# Nanobody variants against a MarR-type helix-turn-helix protein

The starting design is a 125-residue nanobody that sits on a largely helical surface of its target, an HTH marR-type domain-containing protein from Hyphomicrobiales.

Target: MSGEYDERFFPAVFKEVVGFHLRIAQEASFEAFGVMAGKANLKPGWYALLTILNEAGSMTPSELSKHCGRDRSTLTSTLKALAARELIQRERKSDDQRSYEVRLTAVGFDIQRRLHAIAIEHERRLDEILGQDKDMLLAMLRRIASRI

Starting nanobody: EVQLLESGGGEVQPGGSLRLSCAASGFTIIFSAMSWYRQAPGKQREWVSSIGKFGILYYAESVKGRFTISRDNAKNTLYLQMSSLRAEDTAVYYCAKWEYRGGPLGFPFFDDNYWGQGTLVTVKP

Here is the predicted structure of the unmutated complex.
């Protein structure tokens, strides 16, 4: 699958603006991942959270909020949706009824694995697009992030 | 509030054409990621086509070359131009607004979409 964008929709003054191109590339990458996941009937929005839980084994919602950079209300809604679909389960600590951790179920692990394969393919397509220029691009991006 | 209202569905002979419209309110369609989905009776809702926030177009293989997604920013309306219609295109077609933002691993968090109520397209056998 490939997409095209029409620069005529954007004022010509933005053609040379680094921030504009960074935003377009980011949005295009997100959208391409979403399309690939959707073709497989998977929800792309679950990937990051399921991956964090797969790596950690279990976490409290407070720990997840910190790792995801998500506000509490958005995370709570997402966890509720995942629990309703039996992708995660709650584990209450034996001596604290208000403290619990979440962990992947067997189904949750399977969904994470399938989304991970799509994420690997998405990165492979980026590698093909960038070719020999990938290391240079990463160096430039790191320089912007560190010196700006 | 975000609202999406589809129209333009109807009955058509095989090989015919229809244009679906999705009037959006509560947000500006420019710089929004918008999609068309469809659901045939007894089947799961399937993705058909998308237009990204910056105008990149995406199509399912089953409709590529026959369907064209577009938007009219002044009318705040998304379109799906369908041509060379086939019996398997019979479905309720839904307009959707994708909700996503950046995530910690360089992958987006997608929230649940906003959906319209749908418009029926019937391609006669």
């Amino acid at each position: 699958m490939s997409g095209e964008y029409d620069e005529r929709f954007f004022p010509a003054v933005f053609k040379e603006v680094v921030g504009f191109h960074l935003r377009i590339a980011q949005e295009a990458s997100f959208e391409a991942f979403g399309v690939m996941a959707g073709k497989a009937n998977l929800k792309p929005g679950w990937y990051a959270l399921l991956t964090i839980l797969n790596e950690a084994g279990s976490m409290t919602p407070s720990e997840l909020s910190k790792h995801c950079g998500r506000d509490r209300s958005t995370l709570t809604s997402t966890l509720k949706a995942l629990a309703a679909r039996e992708l995660i389960q709650r584990e209450r600590k034996s001596d604290d009824q208000r403290s619990y951790e979440v962990r992947l179920t067997a189904v949750g692990f399977d969904i994470q694995r399938r989304l991970h394969a799509i994420a690997i393919e998405h990165e492979r397509r980026l590698d093909e697009i960038l070719g020999q220029d990938k290391d240079m691009l990463l160096a430039m991006l790191r320089r912007i992030a560190s010196r700006i | 509030e975000v609202q999406l209202l589809e129209s333009g569905g109807g009955e058509v002979q095989p090989g015919g054409s229809l244009r679906l419209s999705c009037a959006a309110s509560g947000f500006t369609i420019i710089f929004s990621a918008m999609s068309w989905y469809r659901q045939a009776p007894g089947k799961q809702r399937e993705w058909v086509s998308s237009i990204g926030k910056f105008g990149i177009l995406y199509y399912a293989e089953s409709v590529k070359g026959r369907f064209t997604i577009s938007r009219d920013n002044a009318k705040n309306t998304l379109y799906l131009q369908m041509s060379s219609l086939r019996a398997e295109d019979t479905a309720v077609y839904y307009c959707a607004k994708w909700e996503y933002r950046g995530g910690p691993l360089g992958f987006p968090f997608f929230d649940d979409n906003y959906w319209g109520q749908g418009t029926l397209v019937t391609v006669k056998p």

The nanobody's CDR2 lies against the target's N-terminal region, with a salt bridge from binder Lys53 to target Glu27. CDR3 spreads over target Phe30, Phe33, Tyr47, Ala48 and Cys68, while framework Trp47 rests on target Val35 and Lys39. Numbering is sequential along each chain and follows no antibody scheme.

All structures and outcomes here come from computational prediction of the interface, not from measurement. Each mutant is built on, and compared with, the best nanobody so far, called the template.

## CDR3 aromatics and the CDR2 edge

Trp98Leu is predicted to bind worse than the starting design. The tryptophan lies against target Gly34, where the absence of a side chain leaves room for a broad ring. Leucine may be too small to cover that spot, but the mutant has no reliable pose to inspect.

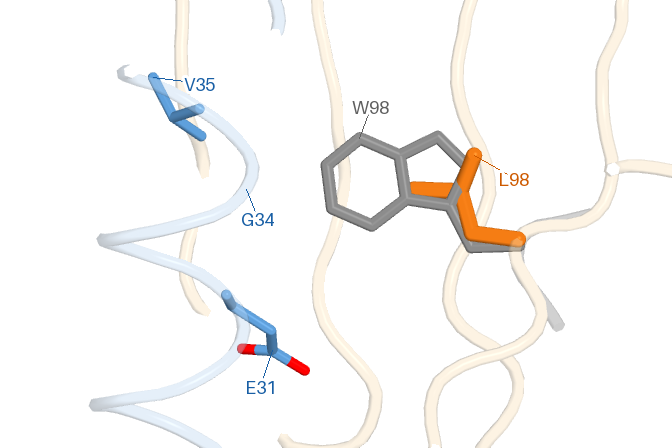
Trp98Leu, with the old side chain in gray, the new one in orange and target Glu31, Gly34 and Val35 in blue. In every panel, a dashed line is a polar contact in that particular model; the text follows the consensus of the predictions, so the two can differ.

Phe107Leu scores below the template. The phenylalanine nestles among target Phe33, Tyr47 and Ala119, surroundings that plausibly prefer an aromatic ring to a branched chain. The mutant cannot be placed with confidence, so leucine's contacts are unknown.

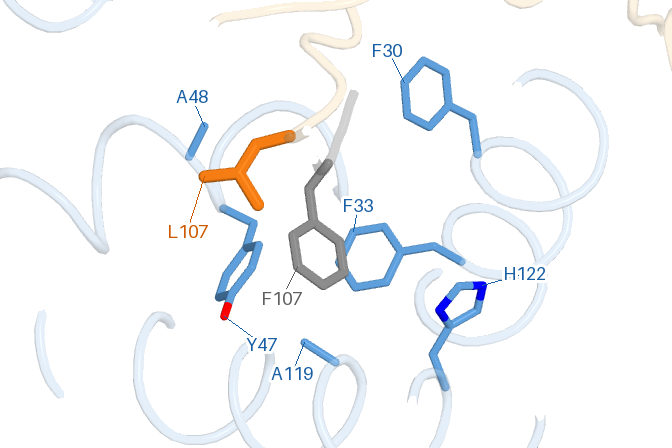
Phe107Leu among target Phe33, Tyr47 and Ala119.

With Ile56Arg, predicted affinity is lower. Isoleucine fits against target Gly3, Glu4, Tyr5 and Ala28, whereas arginine only grazes target Gly3 and Glu31. A positive charge near acidic residues apparently does not repay the loss of compact packing.

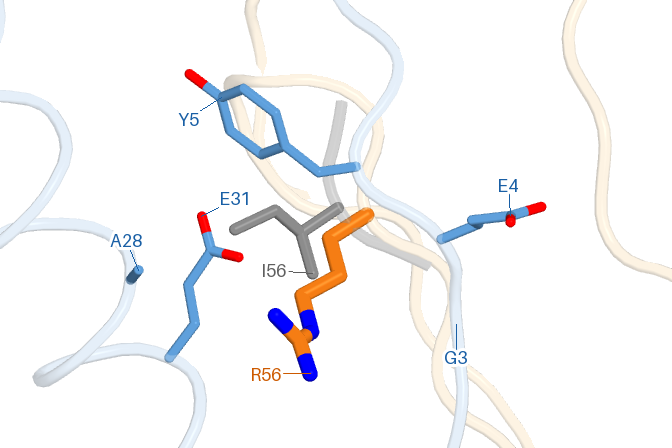
Ile56Arg beside target Gly3, Tyr5, Ala28 and Glu31.

Phe107Tyr scores above the starting design and becomes the template. The ring keeps its contacts with target Phe33, Tyr47 and Ala119, and the added hydroxyl hydrogen-bonds to target Glu123. Gaining a polar partner without sacrificing the aromatic fit may explain the result, although binder Tyr100 loses its hold on target Glu31.

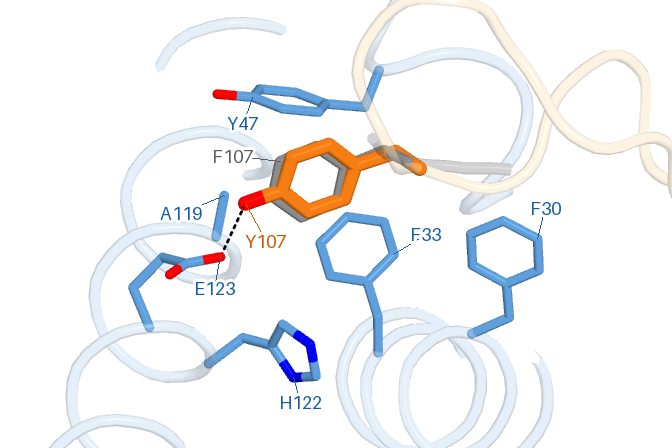
Phe107Tyr with target Phe33, Tyr47, Ala119 and Glu123.

## The CDR3 loop and CDR1

Pro104Leu is predicted to bind better and is carried forward. In the template, proline only brushes target His67; leucine reaches target Ala48 and Cys68, probably burying more nonpolar surface. The hydrogen bond from binder Tyr107 to target Glu123 disappears, so this mutant's advantage does not rest on that bond.

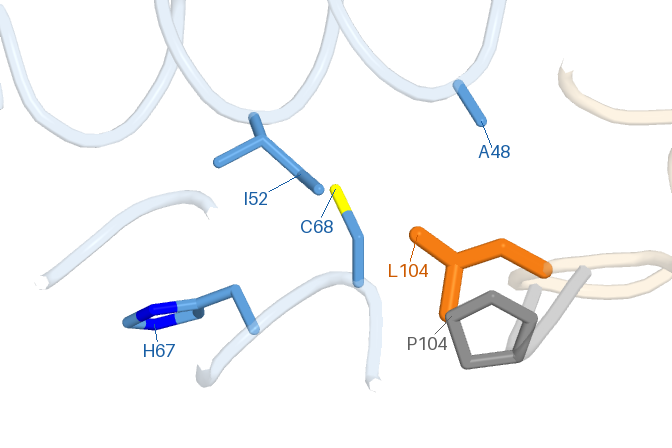
Pro104Leu near target Ala48, His67 and Cys68.

Tyr107Phe with Phe110Glu scores about level with the template, and neither mutation is kept. Either ring at position 107 meets target Phe33, Tyr47 and Ala119. Binder Phe110 lies against target Arg70, Thr74, Leu75 and Thr78, while glutamate makes only glancing contacts. Gains elsewhere, including a backbone hydrogen bond between binder Asp111 and target Lys43, may offset the lost packing.

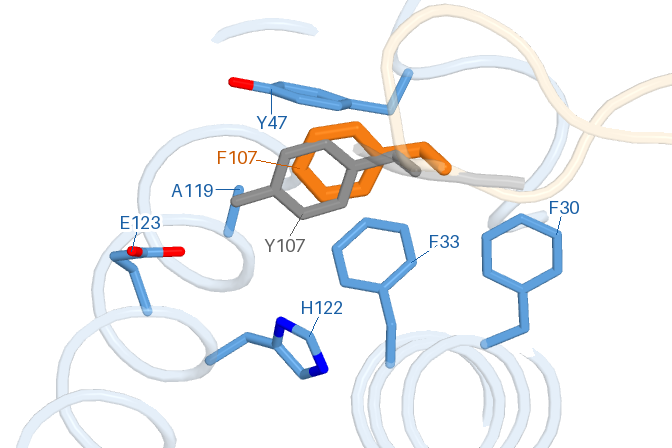
Tyr107Phe with target Phe33, Tyr47 and Glu123.

Combining Gly106Tyr and Phe110Tyr gives far lower predicted affinity. In the template, the glycine just touches target Phe30, and the phenylalanine covers the patch around target Thr74. Both mutations add bulk and one removes glycine's flexibility, but no dependable pose emerges, and the loss cannot be assigned to either alone.

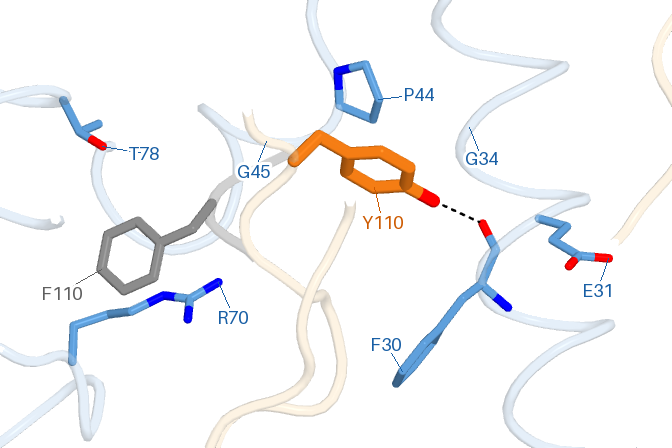
Phe110Tyr with target Pro44, Gly45, Arg70 and Thr78.

The mutant carrying Gly102Trp and Asp111Phe scores far below the template. Tryptophan adds packing against target Gln26 and Phe30 and a backbone hydrogen bond to target Arg70. Phenylalanine meets target Gly34 and Pro44 but gives up aspartate's hydrogen bond to the backbone of target Gly45. Losing that bond, or the glycine, may cost more than the new contacts return.

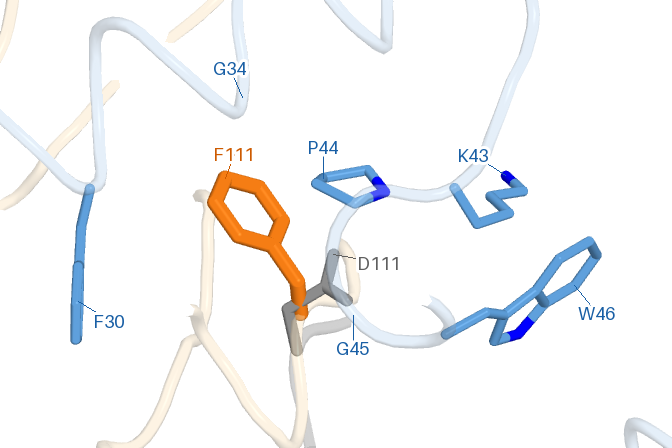
Asp111Phe near target Gly34, Pro44 and Gly45.

For Ile30Arg with Phe110Gln, predicted affinity is higher, and both mutations enter the template. In CDR1, isoleucine's contact with target Phe9 goes, and arginine finds no lasting partner. Glutamine replaces the ring's packing with hydrogen bonds to target Ser77, Thr78 and the backbone of Thr74. An amide suits this hydroxyl-rich patch, though neither mutation is tested alone and the gain belongs to the pair.

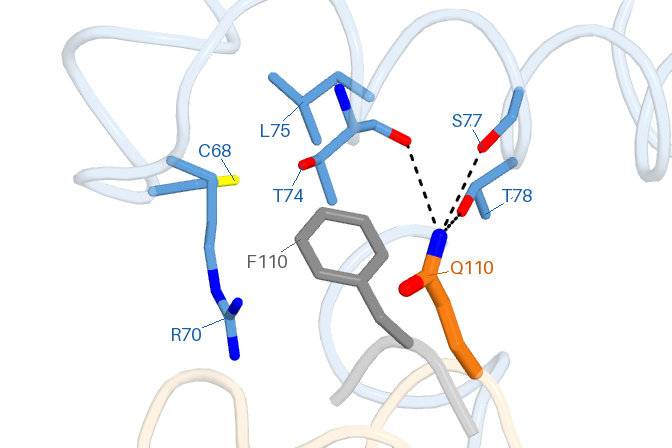
Phe110Gln beside target Thr74, Ser77 and Thr78.

## Around target Lys43 and Val35

Asp112Lys leaves predicted affinity about the same, and the template keeps aspartate. The salt bridge to target Lys43 is lost, and the new lysine hardly reaches that residue. Tolerance of a charge reversal suggests that the bridge contributes little, as is common for ion pairs open to water.

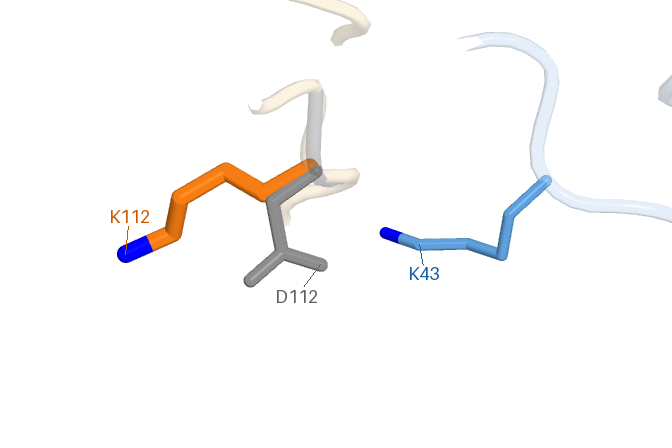
Asp112Lys next to target Lys43.

Ser50Thr is predicted to bind about as well as the template and is not retained. Threonine, larger by a methyl group, settles against target Val35, which serine only skims. Binder Lys53 and Trp98 both lose packing against target Glu31, perhaps cancelling any benefit.

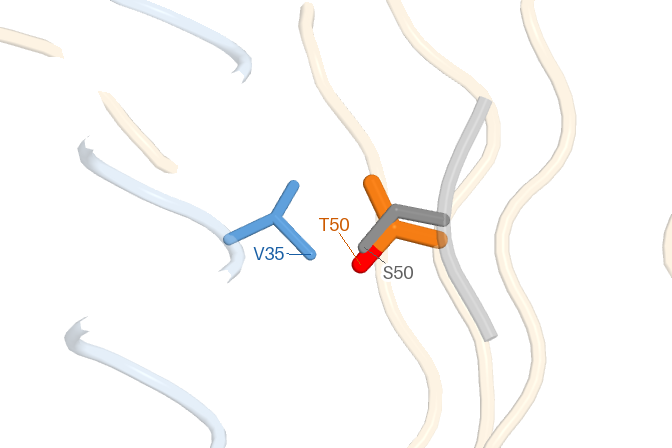
Ser50Thr next to target Val35.

## CDR3 along the target's Phe30 helix

Gly106Ile scores far below the template. Glycine scarcely touches target Phe30, and isoleucine does little more, grazing target Ser29 and Phe30. Nearby, binder Gly103 loses its backbone hydrogen bond to target Arg70, and binder Leu105 leaves target Ile52. This suggests that a stiff, branched residue disturbs the loop's shape.

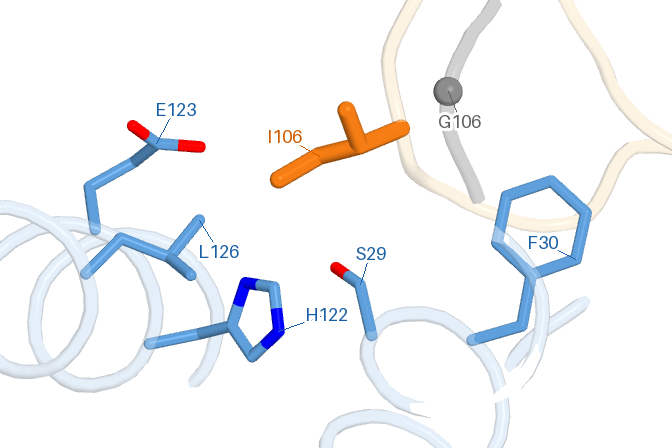
Gly106Ile near target Ser29, Phe30 and His122.

Trp98Asn together with Gly102Glu is predicted to bind far worse. Tryptophan spans target Phe30, Glu31, Gly34 and Pro44, whereas asparagine holds no consistent contact. Glutamate leans on target Phe30, but the nanobody shifts position and the bond from binder Gly103 to target Arg70 breaks. Either mutation could be responsible, since both positions also feature in earlier losses.

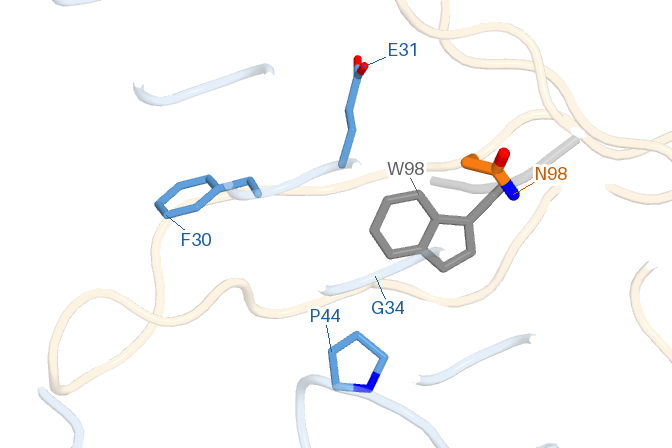
Trp98Asn with target Phe30, Glu31, Gly34 and Pro44.

Predicted affinity is far lower with Tyr107Trp. The larger ring keeps target Phe33 but trades target Tyr47 and Ala119 for Phe30 and Ala48, and binder Pro108 comes away from target Phe33. The indole seems too large for the seat that phenylalanine and tyrosine share.

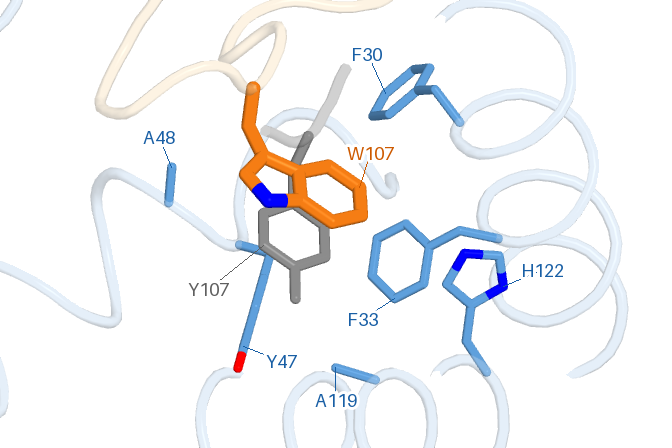
Tyr107Trp among target Phe30, Phe33, Tyr47 and Ala48.

Gly102Tyr is predicted to bind far worse than the template. Glycine lightly touches target Phe30 and Arg70, while tyrosine only brushes target Gln26, and binder Gln110 loses its hydrogen bond to target Ser77. These changes hardly explain so large a drop. Since every mutant replacing Gly102 fares badly, the loop may need glycine's small size or backbone freedom.

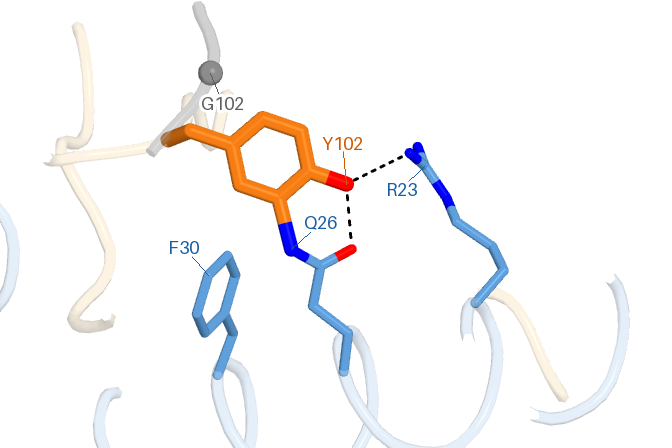
Gly102Tyr near target Arg23, Gln26 and Phe30, with the old binder overlaid on the new pose.

## The whole interface

The best design of the series carries Ile30Arg, Pro104Leu, Phe107Tyr and Phe110Gln. It scores far above the starting design, and its interface is predicted with confidence.

Final nanobody: EVQLLESGGGEVQPGGSLRLSCAASGFTIRFSAMSWYRQAPGKQREWVSSIGKFGILYYAESVKGRFTISRDNAKNTLYLQMSSLRAEDTAVYYCAKWEYRGGLLGYPFQDDNYWGQGTLVTVKP

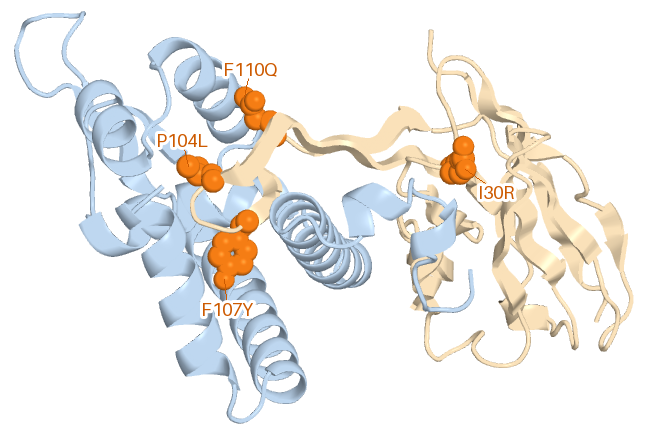
The final complex, with the target in pale blue, the binder in pale orange and side chains that differ from the start as orange spheres.

The predictions favor a CDR3 whose nonpolar side chains are sized to their sites: tryptophan at 98 over target Gly34, leucine at 104 against target Ala48 and Cys68, and a single aromatic ring, preferably tyrosine, at 107 among target Phe33, Tyr47 and Ala119. Glutamine at 110, favored in company with Arg30, supplies hydrogen bonds to the target's serine and threonine patch. In CDR2, isoleucine is preferred to arginine at 56. Binder Trp47, Lys53 and Phe54 also contact the target, though alternatives are untested.

The changes tried at binder positions 50 and 112 make little predicted difference. The predictions argue against shrinking binder Trp98, placing leucine or tryptophan at 107, and putting bulky residues in place of binder Gly102 or Gly106, even though those glycines make almost no contact with the target.